# A nanobody against the basic helical face of MoeA

The residue to notice on this target is an arginine in a helical stretch, close in sequence to small residues such as alanine and serine. The target is the molybdopterin molybdenumtransferase MoeA from a Planctomycetales bacterium, possibly only one domain of it. MoeA proteins take part in making the molybdenum cofactor.

Target sequence: MTHDQAKRLFRKAVECLVDEGGPVKERLLIAYASQLSRIAPSELPPKMVSGFDGFQVKLGQDEVVGDRGNAAAEIAKMSDAEASDIARAVFAMFCDLHDIE

Starting nanobody, the first parent sequence: QVQLVESGGGLVQAGGSLRLSCAASGRSLGFEFVGWFRQAPGKERDIVAAIIDDDGTTYYADSVKGRFTISRDNAKNTVYLQMNSLKPEDTAVYYCNAISDHPDGNRPRYSWGQGTQVTVSS

In silico complex, binder last:
């Protein structure tokens, strides 16, 4: 109801994206694998679920059961600009979840 | 505070094998994420392999699939990268990095270490 777990995971993901040294693709992989991949859609407000699912599709998740770990391959294929766009999308979802306008 | 130390690199002929180790100093007993990365001269640091979640799900870059295996030994608090069928293009400094699963609310982020050099000769 309060979405506390999802809020915490998004906050930690944003911290990985903004504070770590290193290329944006490394920071994105760490943020996703350590934090965002742990979010169940049921932990999100219903209005956010479609956008979050779309985000996960871009990271190579599909309907194949047990093959959720291919995000690193998808991120490796990205340009830095594409990875930066995804990082901005993560920040936008963070703001929506925390009700920051 | 908690540091990761890479070891096991060296010079090896093409087709050979090496096993890299990544060990935490201090009291880290688990990881939410641990990954191996590599940087060849004049190139960006690239992702090689990772253990992505708490059930041990693994990822490999396409260039190393079938040749490299990441594994974890919880008793020794060590993560390994077994590298088989090595090629000259695998020559790089290899680094590990990780995020601890410690419960205190502020997860310690590990600093990048010095890495371990792997050189594959023809």
């Amino acid at each position: 109801m309060t979405h506390d777990q999802a809020k915490r995971l998004f906050r930690k993901a944003v911290e990985c994206l903004v504070d770590e040294g290193g290329p944006v693709k490394e920071r994105l992989l760490i943020a996703y694998a350590s934090q965002l991949s742990r979010i169940a859609p049921s932990e999100l407000p219903p209005k956010m679920v479609s956008g979050f699912d779309g985000f996960q599709v871009k990271l190579g998740q599909d309907e194949v059961v047990g093959d959720r770990g291919n995000a690193a391959a998808e991120i490796a294929k990205m340009s830095d600009a594409e990875a930066s766009d995804i990082a901005r999308a993560v920040f936008a979802m963070f703001c929506d979840l925390h009700d920051i306008e | 505070q908690v540091q990761l130390v890479e070891s096991g690199g060296g010079l090896v002929q093409a087709g050979g094998s090496l096993r890299l180790s990544c060990a935490a100093s201090g009291r880290s007993l688990g990881f939410e994420f641990v990954g191996w990365f590599r940087q060849a001269p004049g190139k960006e640091r690239d992702i090689v392999a990772a253990i992505i979640d708490d059930d041990g799900t693994t990822y490999y870059a396409d260039s190393v699939k079938g040749r490299f295996t990441i594994s974890r030994d919880n008793a020794k608090n060590t993560v390994y990268l077994q590298m088989n069928s090595l090629k000259p293009e695998d020559t790089a400094v290899y680094y590990c990095n990780a995020i601890s699963d410690h419960p205190d609310g502020n997860r310690p982020r590990y600093s990048w270490g010095q890495g371990t050099q792997v050189t594959v000769s023809s």

That arginine is R38. Other basic residues of the site are R8, R11, K12 and R68, while E15 and E26 add negative charge and L29, I30 and A33 offer greasy or small surfaces. Everything below, structures and outcomes alike, is computed by a structure prediction model; no assay has measured any of it. The model cannot settle on a placement for the starting nanobody. Numbering simply counts along each chain, so it differs from the usual antibody schemes.

## CDR1 and CDR2 near A33 and R38

The first variant carries F33->M, in CDR1 of the binder. It is predicted to bind worse, so the parent sequence stays as it was. Residue 33 has no reliable placement before or after the change, so the contacts cannot explain the result. Methionine is also hydrophobic but has no aromatic ring, and that may be what matters.

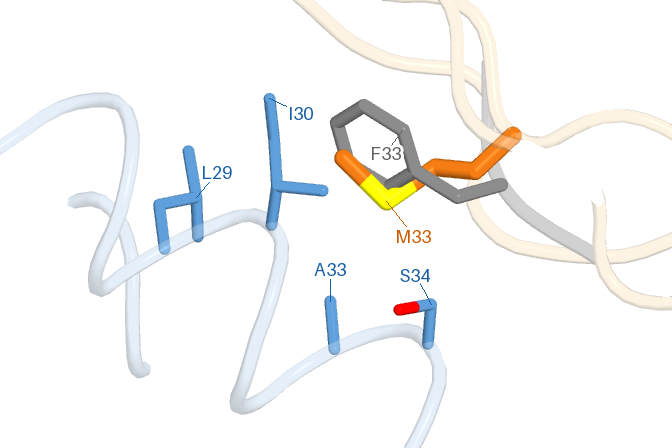
Close-up of F33->M, with the old side chain in gray, the new one in orange and target residues L29, I30, A33 and S34 in blue. In every panel, a dashed line is a polar contact in that particular model; the text counts only contacts that most of the models share.

In the next variant the substitution is I52->W, in CDR2. The modelled interface improves, and W52 joins the parent sequence. I52 had no dependable position, whereas W52 lies against the target's A33 and R68. Tryptophan's larger aromatic surface probably covers this patch better than isoleucine does.

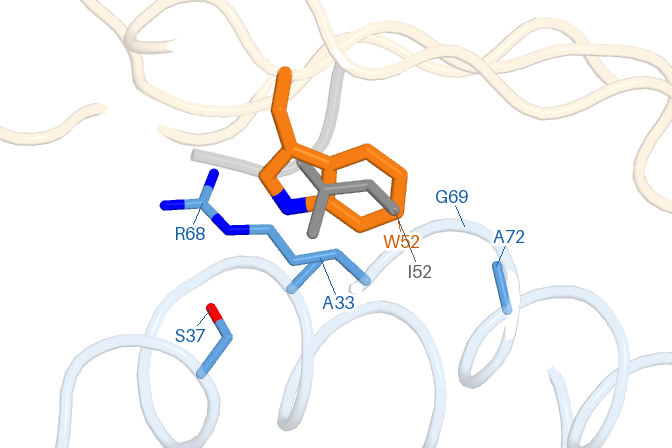
Close-up of I52->W beside target residues A33, S37, R68, G69 and A72.

Two substitutions come together next: E32->D in CDR1 and N106->G in CDR3. Predicted binding is essentially unchanged, and the parent sequence is kept. E32 forms a salt bridge with the target's R38, and D32 forms one too. N106 only grazes E15 of the target, and G106 makes similarly light contact with K12 and E15. Keeping the negative charge at position 32 likely helps the variant hold level, though the pair could hide small opposing effects.

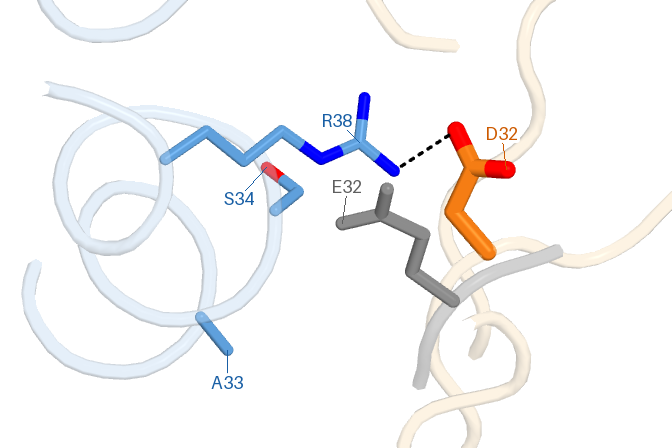
Close-up of E32->D with target residues A33, S34 and R38.

Another variant combines E32->F in CDR1 with T57->I and Y59->N in CDR2. It is predicted to bind worse and is not carried forward. In the parent sequence, E32 pairs with the target's R38, T57 lightly meets G69, and Y59 rests against A72 and A73. None of the three replacements is placed with confidence. Phenylalanine cannot supply the charge that pairs with R38, which may contribute, but the variant does not separate the three effects.

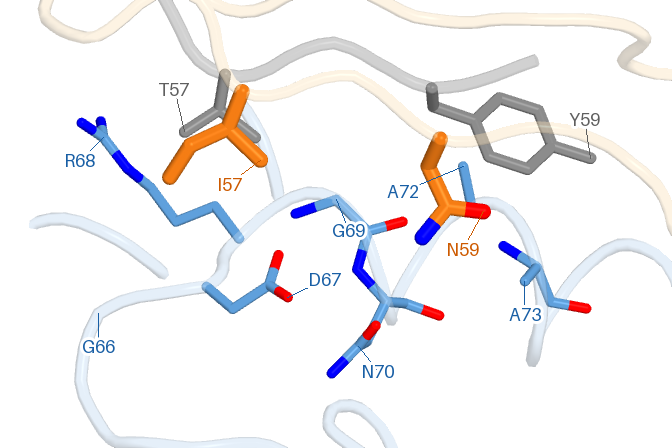
Close-up of Y59->N and T57->I with target residues G66, D67, R68, G69, N70, A72 and A73.

## CDR2 and the loop around R68

The substitution D55->G removes an acidic side chain from CDR2. The modelled interface stays about where it was, and the parent sequence does not change. D55 has only a glancing contact with the target's R68, and G55 has no lasting one. With so light a contact, there is probably little to lose in this pose.

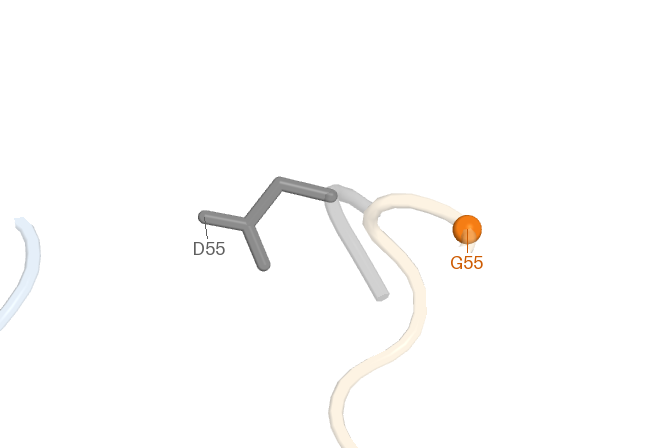
Close-up of D55->G, with the old binder laid onto the new pose and no target residue close enough to be drawn.

Next come D55->L and T57->V in CDR2, together with P108->R in CDR3. The modelled interface deteriorates badly, and the parent sequence stands. D55 and T57 touch R68 and G69 of the target only lightly, while P108 sits firmly against C16. All three new residues lack a trustworthy placement. Arginine is a large, charged replacement for proline beside C16, a plausible source of trouble, but nothing here isolates it.

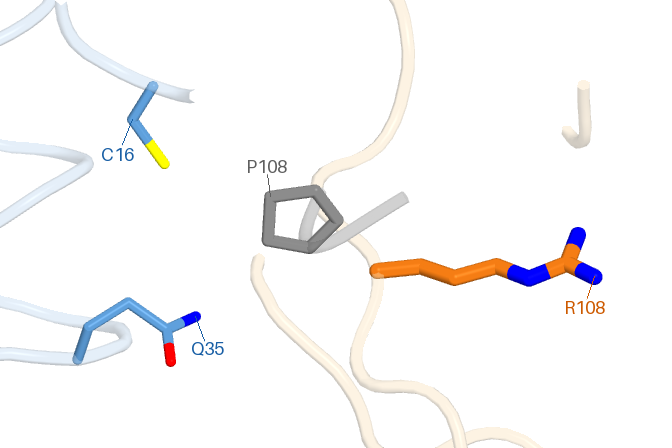
Close-up of P108->R, with the variant laid onto the earlier design's pose and target residues C16 and Q35 drawn.

A further variant changes three aromatic residues: F33->M in CDR1, with W52->Y and Y59->I in CDR2. It is predicted to bind much worse, so all three aromatics remain in the parent sequence. F33 leans on the target's A33, W52 covers A33 and R68, and Y59 lies against A72 and A73. The model gives no confident position for any of the replacements. The shared loss of aromatic surface is a likely reason. F33->M alone was also unfavorable, but in the starting sequence, before W52 was present.

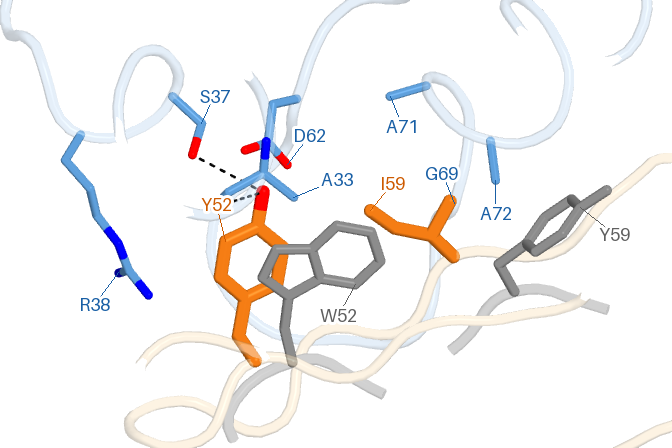
Close-up of W52->Y and Y59->I with target residues A33, S37, R38, D62, G69, A71 and A72.

## CDR1 position 32 and its partner R38

Here E32->R reverses a charge in CDR1. The variant is predicted to bind worse, and E32 is retained. The salt bridge between E32 and the target's R38 disappears; R32 instead lies against R38, bringing two positive charges close together. Repulsion between them probably outweighs whatever the new contact offers.

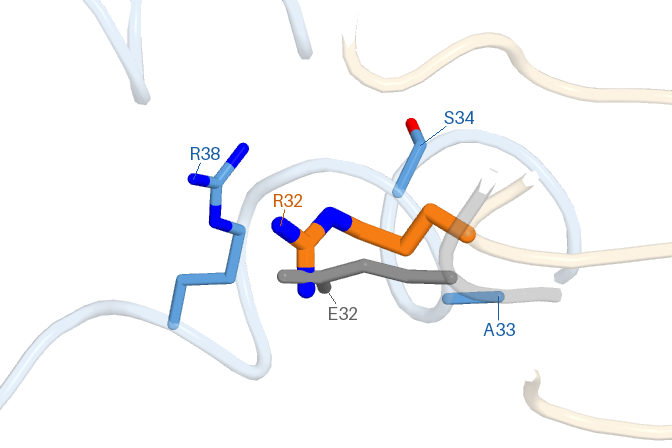
Close-up of E32->R with target residues A33, S34 and R38.

The same E32->R is then joined by T57->I in CDR2. Predicted binding falls sharply, and neither substitution is kept. The salt bridge to the target's R38 and the light contact between T57 and G69 both give way to uncertain placements. The charge reversal was already unfavorable alone. The larger drop here hints that isoleucine does not help at position 57, although T57->I has not been tried by itself.

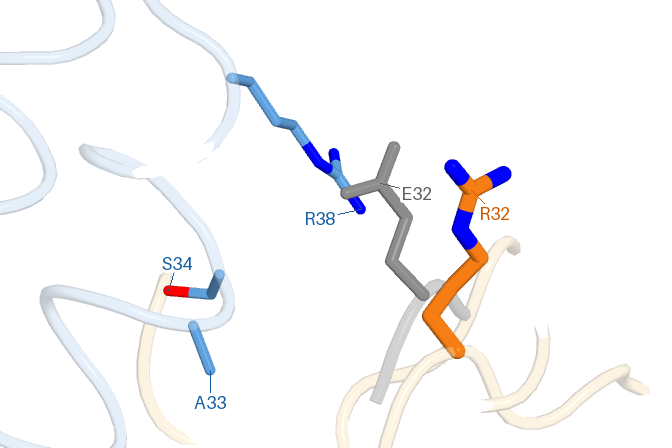
Close-up of E32->R, from the variant that also carries T57->I, with target residues A33, S34 and R38.

The next variant puts E32->W in CDR1 and W52->E in CDR2. The modelled interface deteriorates, leaving the parent sequence as it was. E32 had paired with the target's R38, and W52 had covered A33 and R68; neither new residue has a settled position. A neutral ring now replaces the charge suited to R38, which may be part of the problem. The two effects remain entangled.

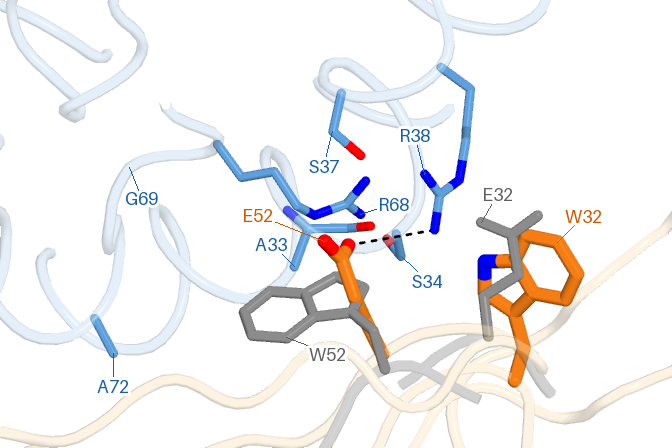
Close-up of W52->E and E32->W with target residues A33, S34, S37, R38, R68, G69 and A72.

Substitutions S28->D in CDR1, W52->I in CDR2 and D104->R in CDR3 are tested together. The variant is predicted to bind worse and is set aside. S28 and D104 have no lasting contact to lose, whereas W52 covers the target's A33 and R68. No replacement is confidently placed. W52->I undoes the earlier gain, which probably accounts for at least part of the loss; the other two changes cannot be judged.

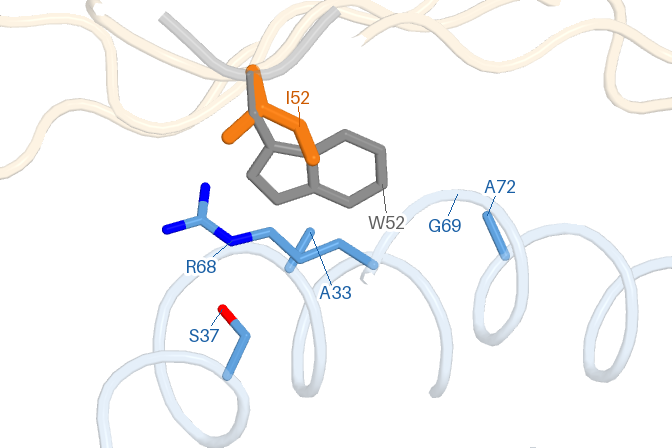
Close-up of W52->I, with the variant laid onto the earlier design's pose and target residues A33, S37, R68, G69 and A72 drawn.

## CDR3 along K12, C16 and S34

Two CDR3 substitutions follow, D101->E and Y110->I. The modelled interface improves, and both enter the parent sequence. D101 only brushed the target's R38, while E101 forms a salt bridge with K12. Y110 had no lasting contact, and I110 now nestles against C16 and D19. The whole pose shifts as well: E32 hydrogen-bonds to Q35 and, through its backbone, to R38, while W52 hydrogen-bonds to the backbone of A33. Glutamate's extra length may help it reach K12, but the gain cannot be assigned to either substitution.

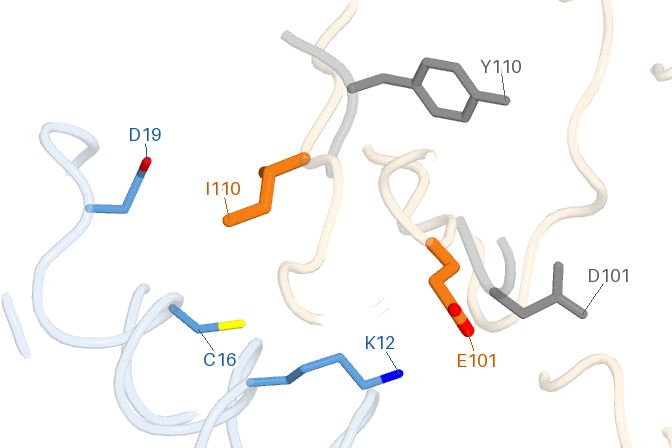
Close-up of D101->E and Y110->I, with the old binder laid onto the new pose and target residues K12, C16 and D19 drawn.

At the base of CDR3, N97->F introduces a large aromatic side chain. It is predicted to bind worse, so N97 stays. N97 lightly meets the target's I30, but F97 finds no stable partner. I110 gains contact with I30, while I99 loses its contact with S34 and E32 its backbone hydrogen bond to R38. The added bulk may disturb the neighboring contacts.

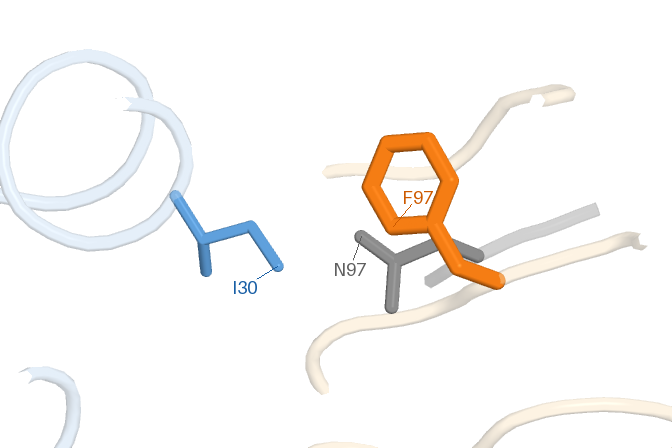
Close-up of N97->F with target residue I30.

The next pair is D55->Y in CDR2 and E101->L in CDR3. Predicted binding drops heavily, and the parent sequence keeps both acids. In the current pose D55 forms a salt bridge with the target's R68, and E101 forms one with K12; neither replacement is confidently placed. Losing two negative charges beside basic residues is a likely cause, with the shares unknown. The mild result of D55->G came from an earlier pose, where D55 scarcely met R68.

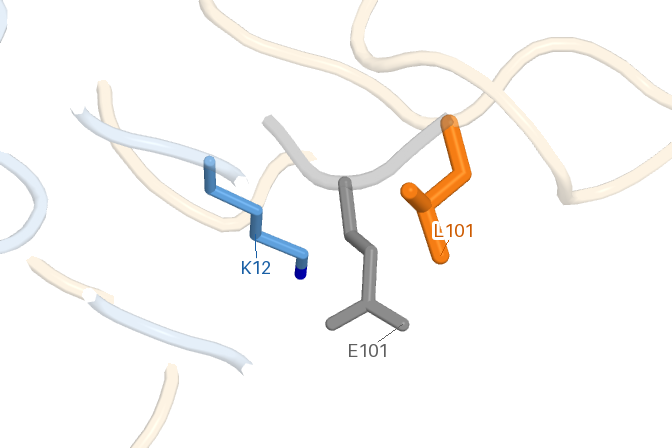
Close-up of E101->L with target residue K12.

I99->V trims a hydrophobic side chain in CDR3. The variant is predicted to bind better, and V99 is carried forward. I99 touches the target's I30 and S34; V99 keeps only S34. Elsewhere, T57 comes to rest against R68. The contacts at position 99 shrink, so they do not explain the gain directly, though a smaller side chain may simply fit better here.

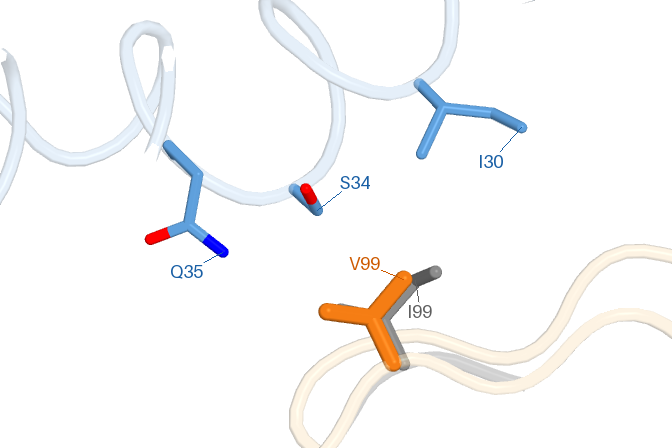
Close-up of I99->V with target residues I30, S34 and Q35.

Next are G30->N in CDR1 and N106->G in CDR3. The modelled interface deteriorates severely, and neither change is kept. Position 30 has no lasting contact in either version. N106 hydrogen-bonds to the target's R11, whereas G106 merely grazes R11 and K12. E32 regains a salt bridge with R38, and I110 reaches I30, but E32 loses its backbone hydrogen bond to R38, D53 its salt bridge with R38, and E101 one with R8. Glycine has no side chain to replace the asparagine's hydrogen bond, which may contribute. N106->G did little harm alongside E32->D, but N106 had only a light contact then.

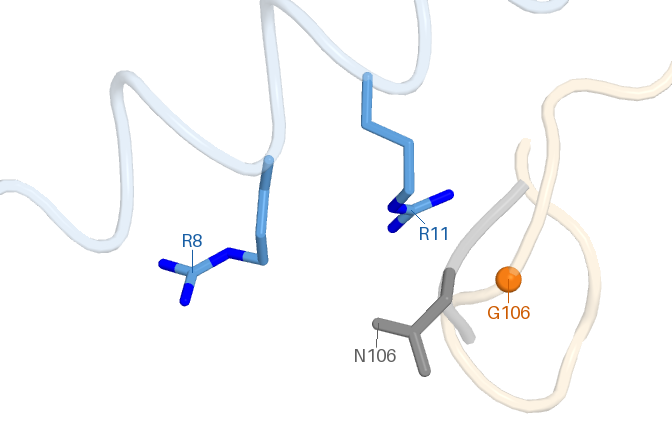
Close-up of N106->G with target residues R8 and R11.

Three CDR3 substitutions, V99->L, H102->S and G105->T, make up another variant. It is predicted to bind far worse, and the parent sequence is unchanged. L99 touches the target's C16, I30 and S34, where V99 met only S34. Position 102 has no lasting contact either way, and G105's backbone hydrogen bond to R8 is gone. F33 moves from S34 to I30, and I110 also reaches I30. Meanwhile, the backbone hydrogen bond from E32 and the salt bridge from D53, both to R38, vanish, and R107 comes close to the like-charged R11. The extra hydrophobic contact probably does not repay these polar losses; no single substitution can be blamed.

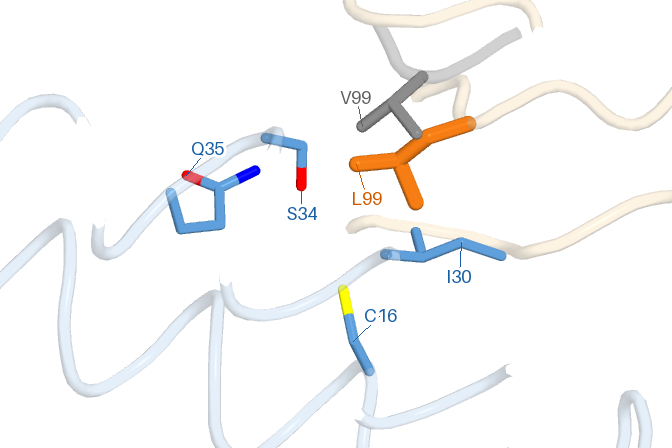
Close-up of V99->L with target residues C16, I30, S34 and Q35.

## CDR2 charges and the wider interface

D54->R reverses a charge in CDR2. Predicted binding becomes much worse, and D54 remains. D54 forms salt bridges with the target's R38 and R68; R54 instead places a positive charge near R38. D53 also loses its salt bridge with R38, E32 its backbone hydrogen bond to R38, and T57 its contact with R68. Because this is a single substitution, the loss traces to it, and charge repulsion is the likely reason.

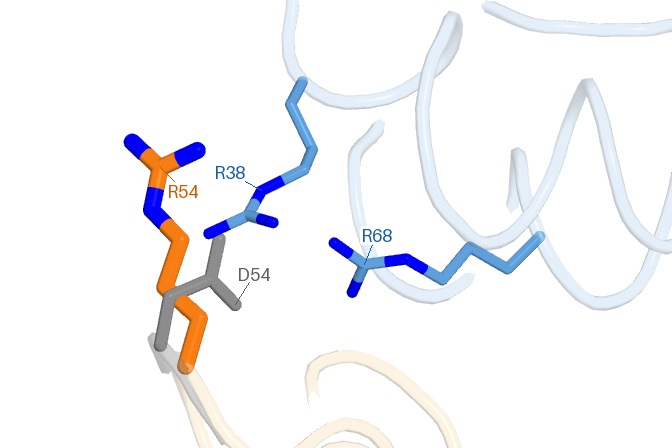
Close-up of D54->R with target residues R38 and R68.

Another variant combines L29->S in CDR1, T57->S in CDR2 and G105->S in CDR3. It is predicted to bind better, and all three serines enter the parent sequence. Position 29 has no lasting contact before or after. S57 meets the target's R68 more lightly than T57 did, and the backbone hydrogen bond from position 105 to R8 is lost. The gains lie elsewhere: E44 pairs with K25, R107 pairs with E15, and E101 also rests against K12. The edited positions therefore do not explain the improvement, and no one serine can claim it.

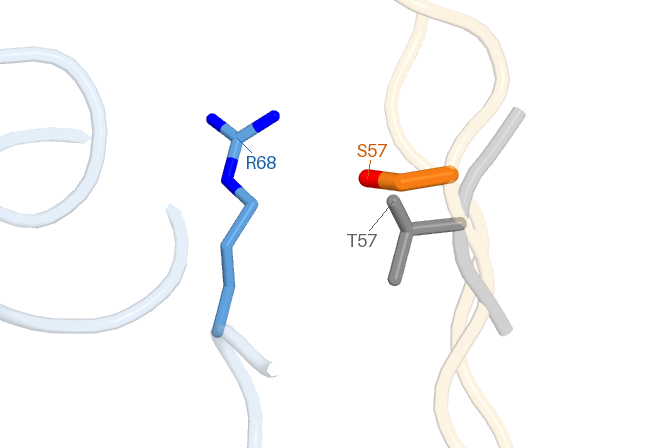
Close-up of T57->S with target residue R68.

This last parent sequence is the overall best. It is predicted to bind far better than the starting nanobody, and its modelled pose is confident.

Final nanobody sequence: QVQLVESGGGLVQAGGSLRLSCAASGRSSGFEFVGWFRQAPGKERDIVAAIWDDDGSTYYADSVKGRFTISRDNAKNTVYLQMNSLKPEDTAVYYCNAVSEHPDSNRPRISWGQGTQVTVSS

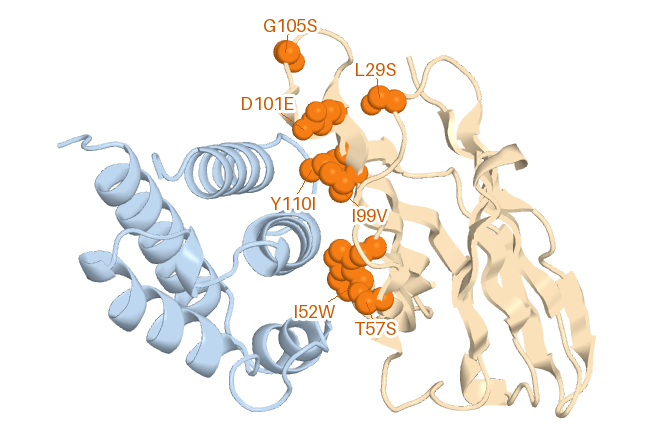
The whole final complex, with the target in pale blue, the binder in pale orange and the side chains that differ from the start shown as orange spheres.

## What this target wants from a binder

The predictions favor negative charge facing the target's basic residues. At position 32, an acid is the safest choice: aspartate holds level alongside another change, arginine alone is unfavorable, and phenylalanine and tryptophan appear only in losing combinations. D53, D54 and D55 serve R38 and R68 in the final model. D54 has the clearest support; D55 mattered little in an early pose, and D53 was never varied. E101 suits K12, though its arrival coincided with I110.

Aromatic side chains are favored at 33 and 52. Tryptophan at 52 has the best support, beside A33 and R68. Y59 also looks worth keeping near G69 and A72, although it was changed only in groups. In CDR3, the predictions favor a compact V99 near S34, and I110 against C16, D19 and I30. P108 is best left alone beside K12, E15 and C16, with the caution that its one replacement came with two others.

Small polar residues are acceptable at 57, while isoleucine and valine there appear only in losing combinations. N106 is better kept in the later pose. Positive charge belongs opposite the target's acids, as with R107 at E15 and R45 at E26, and is best avoided at binder positions 32 and 54, close to R38. Bulk at 97 is also disfavored, and extra hydrophobic contact does not by itself promise better predicted binding.